# Reshaping an Antibody Interface on the Anti-Sigma F Factor Antagonist

The target is the anti-sigma F factor antagonist from Eubacteriales.

Target sequence: MDISFDVIGKNMIITMEKELDHHNAEIVRNAADKYIYTNKITNIIFDFKKTIFMDSSGIGVILGRYKMVSTLGGKISVVNVRPEVERILLLSGLYKLIKKYESLEEALENENV

Starting antibody Fv, with heavy chain (HC) and light chain (LC) each numbered sequentially: VH: QVQLVQSGAELKKPGSSVKVSCKASGYVHKFYSFNWVKQAPGQGLEWIGRIYHKLGYIHYNQDFKDKATLTVDKSTNTAYMELSSLRSEDTAVYYCARRYLGTDEDWGQGTLVTVSS VL: DIQMTQSPSTLSASVGDRVTITCKASENIFSNLSWYQQKPGKAPKLLIYGASKLQTGVPSRFSGSGSGTDFTLTISSLQPDDFATYYCGQYFGNALTFGQGTKVEVK

Modelled complex:
């Protein structure tokens, strides 16, 4: 599995693989939750630069993490969203809850706003 | 290209303190962290802590939280590590390393700190 | 805390040999693992990050594999420049934790 987790300040950056779906959703959920708990993370940035597919399980991972970090006053952001994933995020209504940025650096800049 | 240049070797007496500097000679992206690593003679690598250059966050290895103090001078792109209450087991080479995610890493040349009575 | 165990501690090899070094994490660290090379009197040098991604400027004879808890650094054909000590380092938590090192020396 080529998913990676990085921390900058209170931001966790999850670099996803080619898919975020029912095959890997539970693994991502469990790892993110453990990382939040052990590192006092308040913001999550999903980096979708490699991601070309997402299903309802993936939407659920994002929504669940949104609910969790919101209780901590934190935010969820997505970056490097490719057209295939953009369509799914738009149709899901998630952009009402999360923010999209064009780059990781842009998302990180806004952690202080 | 960033080069990290550390201050020179230090010979110290037990009970004193030392401040090691690590200066970046080029542009430092504000999301880079400076990490400090101890290597005692003939031993492996031990992480001391990390400080983000412009964000101000600091994270210490619990084993060093009462030994090391990390600071940064943003105007000079210089990170500092101060070791207090020096003892003989603090004798080591101390490295600074710059890190941005897992994609780039630059290391300073190391600073030998010798603590002897 | 996550413990990193390298094996072997010391490895004797000749130029041209295939060298394999292993690193085991005490818990799942996914792909959050780096490999470093260190020569006497020099700073460590990053070889591999993300378990398998080759750092810029590192020769292609170096490769990393594994995920989760078991990781391998491979040197496909050892060169004279490769006699050194190698460390794995995990960065899944907010801390960096290094293995104890593997010294690759002349047979």
């Amino acid at each position: 599995m080529d998913i990676s987790f990085d921390v900058i300040g209170k931001n966790m950056i999850i670099t996803m693989e080619k898919e975020l779906d029912h095959h890997n959703a539970e693994i991502v959920r469990n790892a993110a939750d453990k990382y939040i708990y052990t590192n006092k993370i308040t913001n999550i940035i999903f980096d979708f630069k490699k991601t070309i597919f997402m299903d309802s399980s993936g939407i659920g991972v994002i929504l669940g993490r949104y609910k969790m970090v919101s209780t901590l006053g934190g935010k969820i952001s997505v970056v490097n969203v490719r057209p295939e994933v953009e369509r799914i995020l738009l149709l899901s209504g998630l952009y009402k809850l999360i923010k999209k940025y064009e780059s990781l650096e842009e998302a990180l800049e806004n952690e202080n706003v | 290209q960033v080069q990290l240049v550390q201050s020179g070797a230090e010979l110290k007496k037990p009970g004193s303190s030392v401040k090691v500097s690590c200066k970046a000679s080029g542009y430092v992206h504000k999301f880079y962290s400076f990490n400090w690593v101890k290597q005692a003679p003939g031993q492996g690598l031990e992480w001391i802590g990390r400080i983000y250059h412009k964000l101000g966050y600091i994270h210490y290895n619990q084993d060093f939280k009462d030994k090391a103090t990390l600071t940064v001078d943003k105007s000079t792109n210089t990170a500092y590590m101060e070791l207090s209450s020096l003892r003989s087991e603090d004798t080591a080479v101390y490295y600074c390393a710059r890190r941005y995610l897992g994609t780039d890493e630059d290391w300073g040349q190391g600073t030998l700190v010798t603590v002897s009575s | 805390d996550i413990q990193m165990t390298q094996s072997p501690s010391t490895l004797s090899a000749s130029v041209g040999d295939r060298v394999t070094i292993t690193c085991k994490a005490s818990e799942n660290i996914f792909s959050n693992l780096s490999w470093y090379q260190q020569k006497p009197g020099k700073a460590p040098k990053l070889l591999i990050y993300g378990a398998s991604k080759l750092q810029t400027g590192v020769p292609s004879r170096f490769s990393g594999s594994g995920s989760g808890t078991d990781f391998t650094l491979t040197i496909s054909s050892l060169q004279p420049d490769d006699f050194a000590t190698y460390y794995c380092g995990q960065y899944f938590g907010n801390a960096l934790t290094f293995g104890q090192g593997t010294k690759v020396e002349v047979k």

Every structure and every change in binding described here is computed, and none has been measured in the laboratory.

## CDR-H2 and CDR-L3

The first mutant combines HC Y57W in CDR-H2 with LC Y91R in CDR-L3. Together they are predicted to be neutral, so the baseline stays as it is. HC Y57 lies against the target's G9 and K10, in a loop; W57 keeps G9 but exchanges K10 for N112. LC Y91 only grazes the target's F5, D6 and Y35, and R91 has no lasting contact at all. Nearby, HC Y52 loses its hydrogen bond to the backbone of target V7, while LC F30 and LC F92 both gain contact with target K34. One ring replaces another at HC 57, which may be why little changes there, but the pair doesn't show what each mutation does alone.

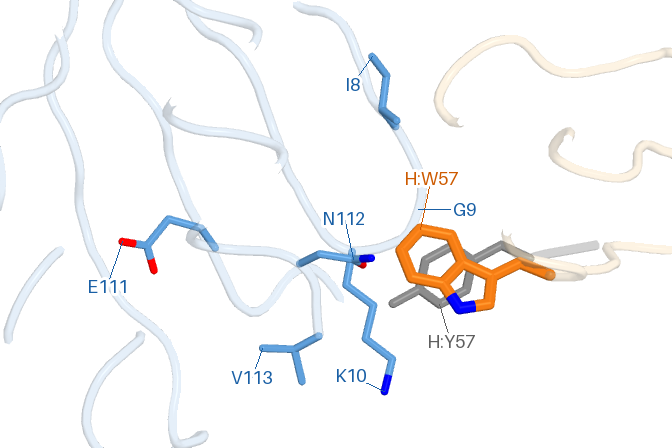
Close-up of HC Y57W, with the old side chain in gray, the new one in orange and target residues I8, G9, K10, E111, N112 and V113 in blue. In every panel, a dashed line is a polar contact in that particular model; a bond that most other predictions lack is treated as absent in the text.

The next mutant carries LC G93Q, also in CDR-L3. Computed binding holds level, and the mutation is not carried forward. G93 sits close to target Y35 and N39 but makes only light contact. Q93 adds a polar side chain, yet it does little more than brush the same two residues and K34. HC F31 picks up contact with target N112, and LC N94 with target V7. The added bulk seems to find no firm partner, which fits the flat result.

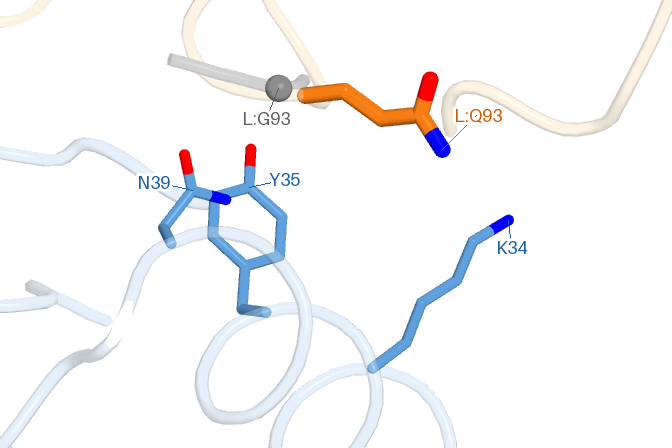
Close-up of LC G93Q beside target residues K34, Y35 and N39.

## The tip of CDR-H3

HC L101F enlarges a side chain in CDR-H3. Computed binding goes down, and the baseline keeps L101. In the baseline, L101 rests against D6 and I8 on a strand of the target. F101 still touches D6 but leaves I8 for L104, on a helix. LC N94 gains a hydrogen bond to target N39, which evidently doesn't compensate. A likely reason is size: the larger aromatic ring does not keep the leucine's contact with I8.

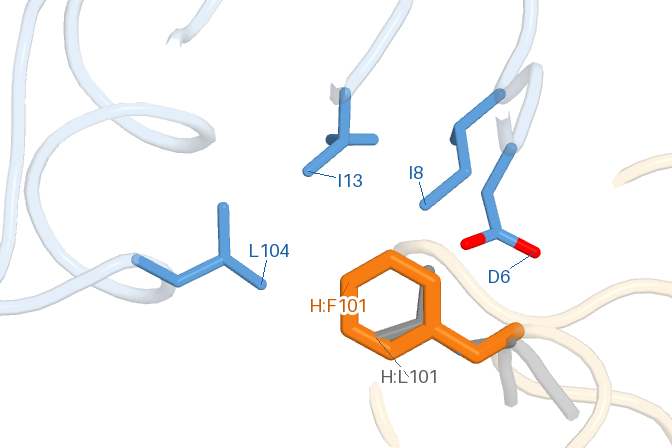
Close-up of HC L101F among target residues D6, I8, I13 and L104.

## CDR-L1, CDR-H1 and CDR-L2

LC N32F replaces a polar CDR-L1 residue with an aromatic one. It is predicted to be strongly deleterious, and N32 stays. The N32 side chain hydrogen-bonds to the backbone of target F5, on a strand. For the mutant, the model cannot settle on a reliable placement, so there are no new contacts to interpret. Phenylalanine's side chain cannot form a hydrogen bond of this kind, and that loss probably contributes.

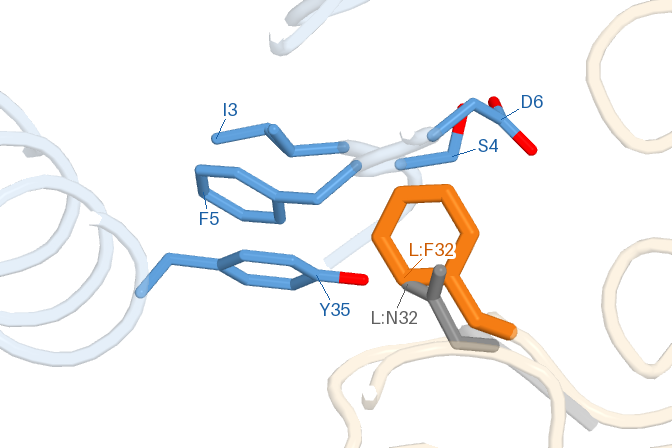
Close-up of LC N32F, laid onto the earlier design's pose, with target residues I3, S4, F5, D6 and Y35.

Another mutant joins HC F31Y in CDR-H1 to LC K53Y in CDR-L2. Computed binding falls sharply, and neither mutation is kept. HC F31 nestles against target I8, L108 and E109, while LC K53 sits near target K50, a residue of the same charge. Neither replacement can be placed with confidence. The hydroxyl that F31Y adds beside I8 and L108 may be unwelcome, but because the mutations are tested together, the blame cannot be assigned.

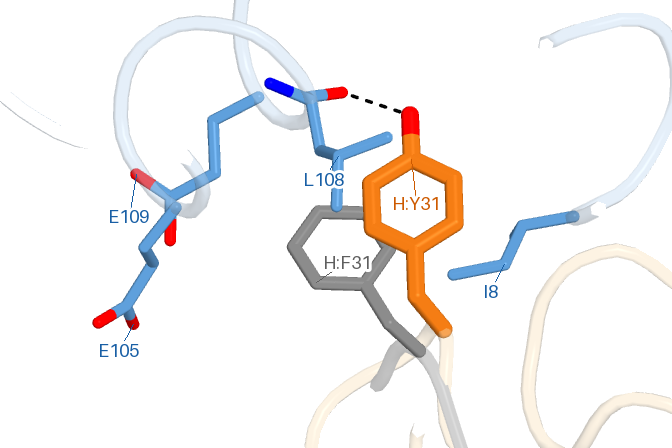
Close-up of HC F31Y with target residues I8, E105, L108 and E109.

## CDR-L3 at position 92

LC F92L swaps an aromatic side chain for a smaller aliphatic one. It is predicted to be neutral, and the baseline retains F92. Both residues lie against the same target pair, F5 on a strand and Y35 on a helix. The only recorded loss is elsewhere, where HC Y57 gives up its contact with target K10. Leucine, also hydrophobic, appears to be an adequate stand-in for phenylalanine here.

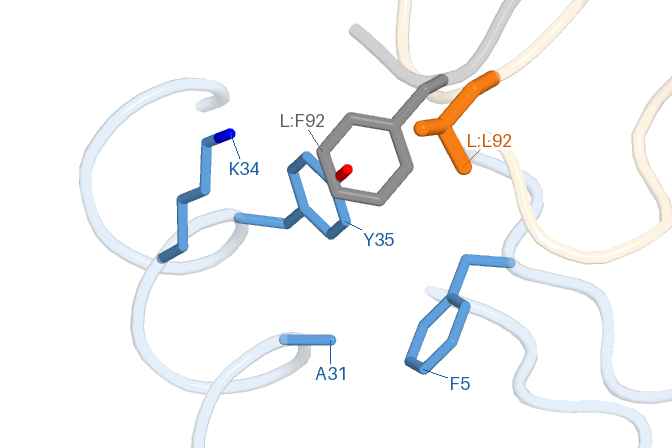
Close-up of LC F92L with target residues F5, A31, K34 and Y35.

LC F92V places a still smaller hydrophobic residue at the same position. Computed binding goes up, and V92 joins the baseline. V92 keeps its contact with target Y35 but gives up F5. Its neighbors gain: LC F30 now reaches Y35, LC S31 hydrogen-bonds to target D2, and LC N94 touches target V7. Valine is smaller than either phenylalanine or leucine, so it may leave the surrounding loops more room to settle.

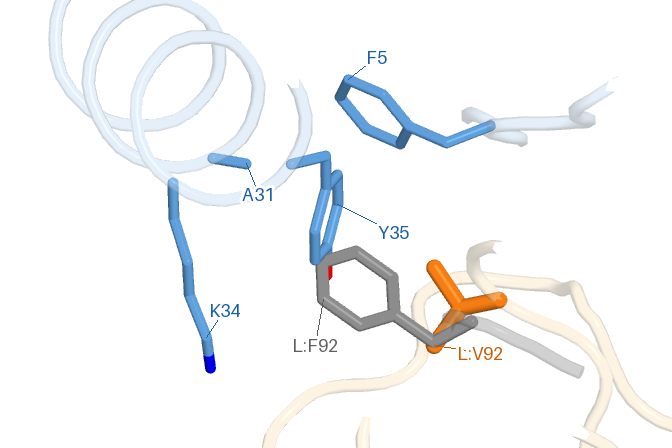
Close-up of LC F92V with target residues F5, A31, K34 and Y35.

## CDR-H1 charge and LC Y91

This mutant pairs HC K30D in CDR-H1 with LC Y91V in CDR-L3. The pair is predicted to be strongly deleterious, and the baseline is unchanged. HC K30 forms a salt bridge with E109, on a target helix; D30 instead puts a second negative charge near it. LC Y91 grazes target F5 and D6, and V91 only F5. New salt bridges appear from HC R99 to target D6 and from LC K53 to target D2, while HC L101 loses I8 and LC F30 loses Y35. The charge reversal is a plausible main cause, though Y91V is not separated from it.

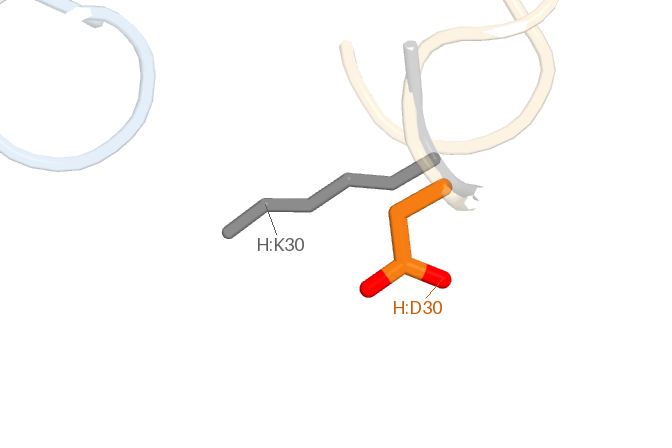
Close-up of HC K30D, with the old binder laid onto the new pose and no target residue close enough to be drawn.

## CDR-H2 position 57 and its CDR-H3 partner

HC Y57Q exchanges an aromatic residue for a polar one in CDR-H2. It is predicted to be neutral, and Y57 remains. Like tyrosine, Q57 sits against target G9 and K10, and it adds a hydrogen bond from its side chain to the backbone of K10. Meanwhile LC S31 loses its hydrogen bond to target D2. The gain and the loss may roughly cancel.

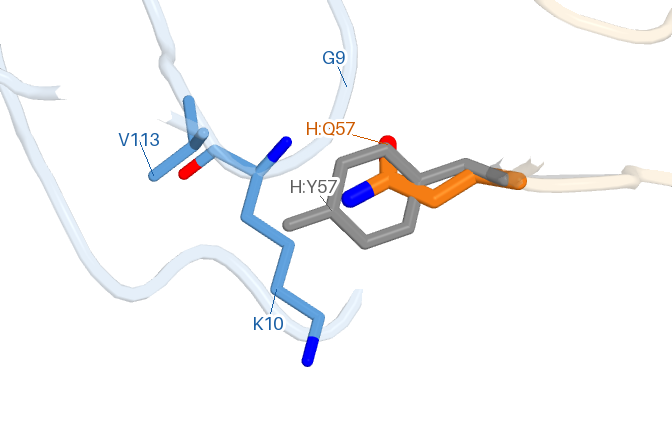
Close-up of HC Y57Q with target residues G9, K10 and V113.

HC Y57Q then appears together with HC G102N in CDR-H3. Computed binding drops steeply, and neither mutation is adopted. Q57 holds on to target G9 but not K10. G102 merely skims target D6, and N102 does the same, so the contacts do not account for a fall of this size. Since Y57Q alone is neutral, suspicion falls on G102N, or on the combination; the larger side chain may disturb the loop.

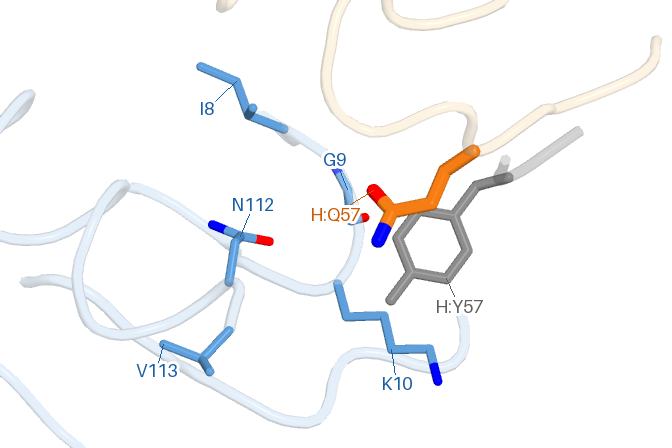
Close-up of HC Y57Q, in the mutant that also carries HC G102N, with target residues I8, G9, K10, N112 and V113.

## CDR-H3 and the neighboring LC Y91

HC Y100V trims a large CDR-H3 side chain to a small one. It is predicted to be strongly deleterious, and Y100 stays in the baseline. Y100 both covers target I8 and hydrogen-bonds to E105, on a helix, whereas V100 makes no lasting contact. HC H29 and HC F31 move onto E105 and HC K54 forms a salt bridge with E109, but F31 loses I8, HC Y52 loses its hydrogen bond to the backbone of G9, and HC Y57 loses K10. Valine is too small and too nonpolar to do both of tyrosine's jobs, which probably explains much of the fall.

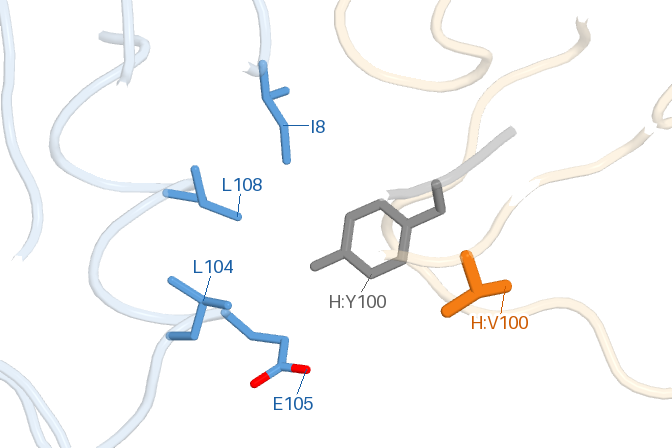
Close-up of HC Y100V with target residues I8, L104, E105 and L108.

LC Y91F removes just the hydroxyl from a CDR-L3 tyrosine. Computed binding goes down, and Y91 is retained. The tyrosine grazes target F5 and D6; the phenylalanine grazes only F5. LC F30 also loses contact with Y35, and LC N94 with V7. The missing polar group near acidic D6 may matter, but the direct contacts are so slight that this remains tentative.

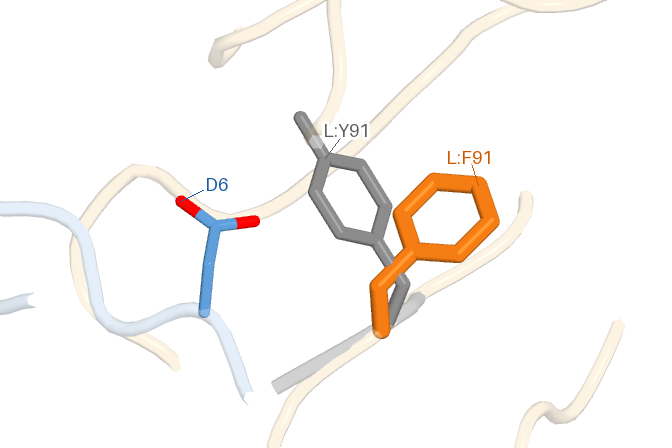
Close-up of LC Y91F near target residue D6.

HC Y100Q and HC L101M change two adjacent CDR-H3 residues at once. The double mutant is predicted to be deleterious, and the baseline keeps both originals. Q100 barely meets target I8 and lacks the hydrogen bond to E105 that Y100 makes. M101, by contrast, keeps D6 and I8 and adds I13 and L104. The losses are at position 100, so the smaller, nonaromatic Q100 is the likelier culprit, although neither mutation is tested alone.

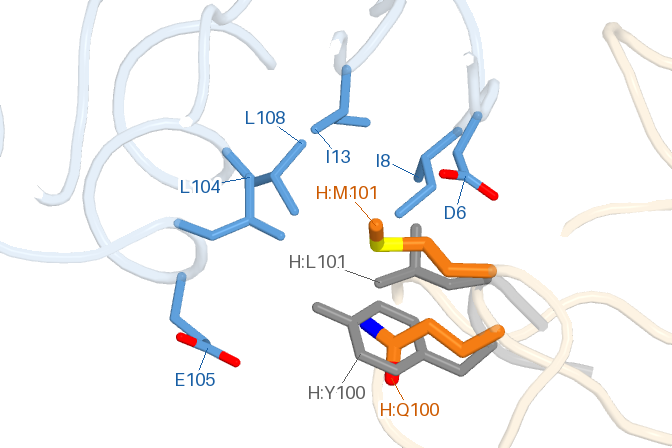
Close-up of HC Y100Q and HC L101M with target residues D6, I8, I13, L104, E105 and L108.

HC L101G strips the side chain from the next position along. Computed binding goes down, and L101 stays. Where leucine lies firmly against target D6 and I8, glycine only brushes them. HC H29 gains a hydrogen bond to target E105, without rescuing the prediction. The simplest inference is lost hydrophobic contact, since glycine has no side chain to cover I8.

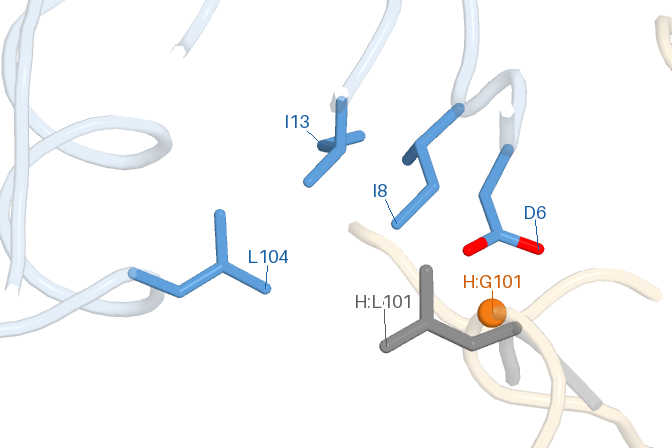
Close-up of HC L101G with target residues D6, I8, I13 and L104.

## CDR-L3 positions 93 and 94

LC G93L and LC N94Y enter side by side in CDR-L3. Computed binding goes up, and both mutations join the baseline. G93 only skims target F5, V7 and N39. L93 pairs backbone to backbone with F5 and V7, and its side chain settles among F5, V7, M12 and Y35. Y94 keeps a side-chain hydrogen bond to N39, but gives up N94's backbone hydrogen bond to N39 and its contact with V7. HC Y52 also loses its hydrogen bond to the backbone of G9. Leucine's hydrophobic side chain suits its new surroundings, though the gain belongs to the pair.

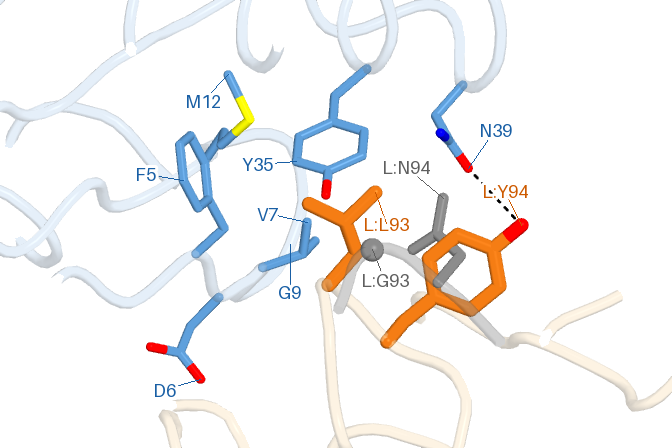
Close-up of LC G93L and LC N94Y with target residues F5, D6, V7, G9, M12, Y35 and N39.

LC Y94N restores the earlier residue at position 94 while leaving L93 in place. It is predicted to be strongly deleterious, so Y94 is kept. N94 reaches target N39 through its backbone rather than its side chain. LC N32 loses a hydrogen bond to target D6, and L93 loses its backbone pairing with V7. Tyrosine's larger side chain may help hold the loop in place, and next to L93 it clearly matters to the prediction.

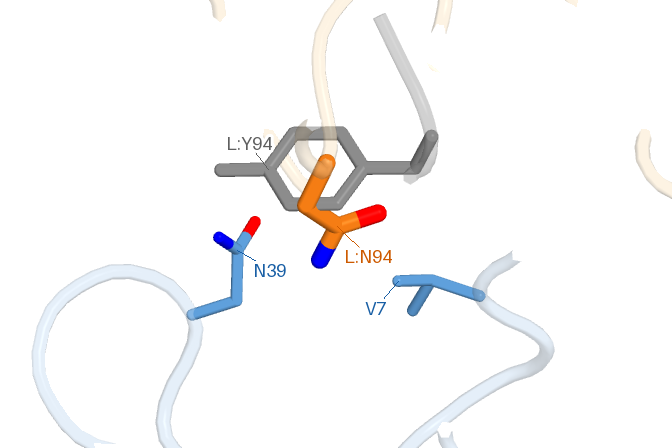
Close-up of LC Y94N with target residues V7 and N39.

LC L93H tests the other half of that pair, with Y94 present. Computed binding falls sharply, and L93 stays. H93 abandons the backbone pairing and all four of leucine's side-chain partners, merely grazing target T38 and N39. LC S31 and LC N32 lose their hydrogen bonds to D2 and D6. HC Y52 regains G9 and HC L101 gains L104, but the overall prediction still suffers. Histidine is more polar than leucine, and probably a poorer match for F5, V7 and M12.

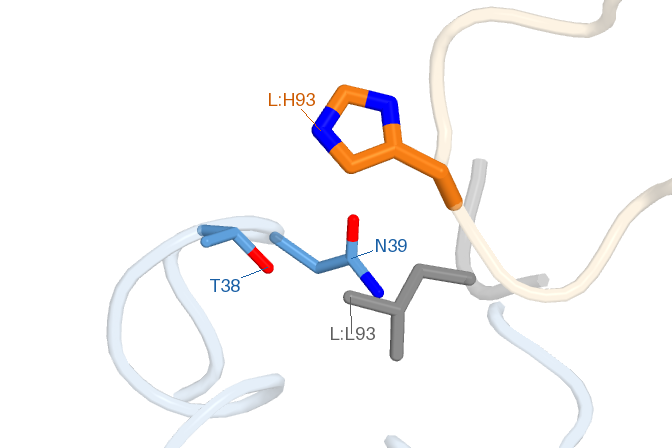
Close-up of LC L93H, with the old binder laid onto the new pose and target residues T38 and N39.

## CDR-H2 at position 52

HC Y52D replaces a bulky aromatic residue in CDR-H2 with a small acidic one. Computed binding goes up, and D52 enters the baseline. Y52 hydrogen-bonds to the backbone of target V7 and lies against I8. D52 hydrogen-bonds to the backbone of G9 instead, while neighbors take over the old roles: HC R50 bonds to the V7 backbone and HC L55 covers I8. The smaller side chain may make room for both.

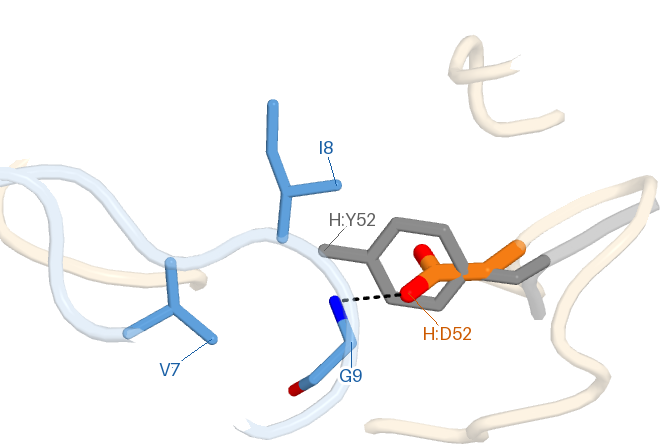
Close-up of HC Y52D with target residues V7, I8 and G9.

## The assembled interface

The overall best design carries HC Y52D, LC F92V, LC G93L and LC N94Y, and its computed binding is far better than the starting antibody's.

Final sequence: VH: QVQLVQSGAELKKPGSSVKVSCKASGYVHKFYSFNWVKQAPGQGLEWIGRIDHKLGYIHYNQDFKDKATLTVDKSTNTAYMELSSLRSEDTAVYYCARRYLGTDEDWGQGTLVTVSS VL: DIQMTQSPSTLSASVGDRVTITCKASENIFSNLSWYQQKPGKAPKLLIYGASKLQTGVPSRFSGSGSGTDFTLTISSLQPDDFATYYCGQYVLYALTFGQGTKVEVK

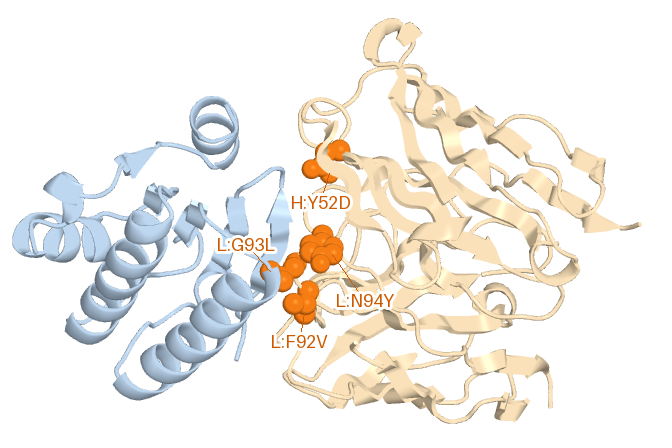
The whole final complex, with the target in pale blue, the binder in pale orange and the side chains that differ from the start as orange spheres.

## What this target wants from a binder

The predictions favor a binder that lines the target's F5–I8 strand with hydrophobic side chains and backbone pairing, then secures the nearby helices with polar and charged contacts.

On the heavy chain, position 100 favors tyrosine, which covers I8 and bonds to E105; valine is strongly disfavored, and glutamine fares poorly in a pair. Position 101 favors leucine over phenylalanine or glycine, while methionine remains unresolved. At position 52, small, acidic aspartate is preferred to tyrosine. Position 57 is tolerant: glutamine alone is neutral, as is tryptophan within a pair. G102 is best left alone, though asparagine is tested only alongside Y57Q. K30 suits acidic E109, and F31 suits I8 and L108; changes at both look harmful, but only in combinations.

On the light chain, position 93 favors leucine, with histidine strongly disfavored beside Y94. Tyrosine at 94 is strongly preferred to asparagine once L93 is present. Position 92 accepts phenylalanine or leucine but favors compact valine. N32 should keep its polar side chain for the F5 backbone. Y91 is preferred to phenylalanine, even though its contacts are slight.

The predictions therefore advise against losing hydrophobic cover over I8, placing a negative charge beside E109, or putting a large nonpolar ring where N32 makes its hydrogen bond. They also suggest judging a mutation by its neighbors: the gains at LC 92 and HC 52 both come with smaller side chains and new contacts nearby.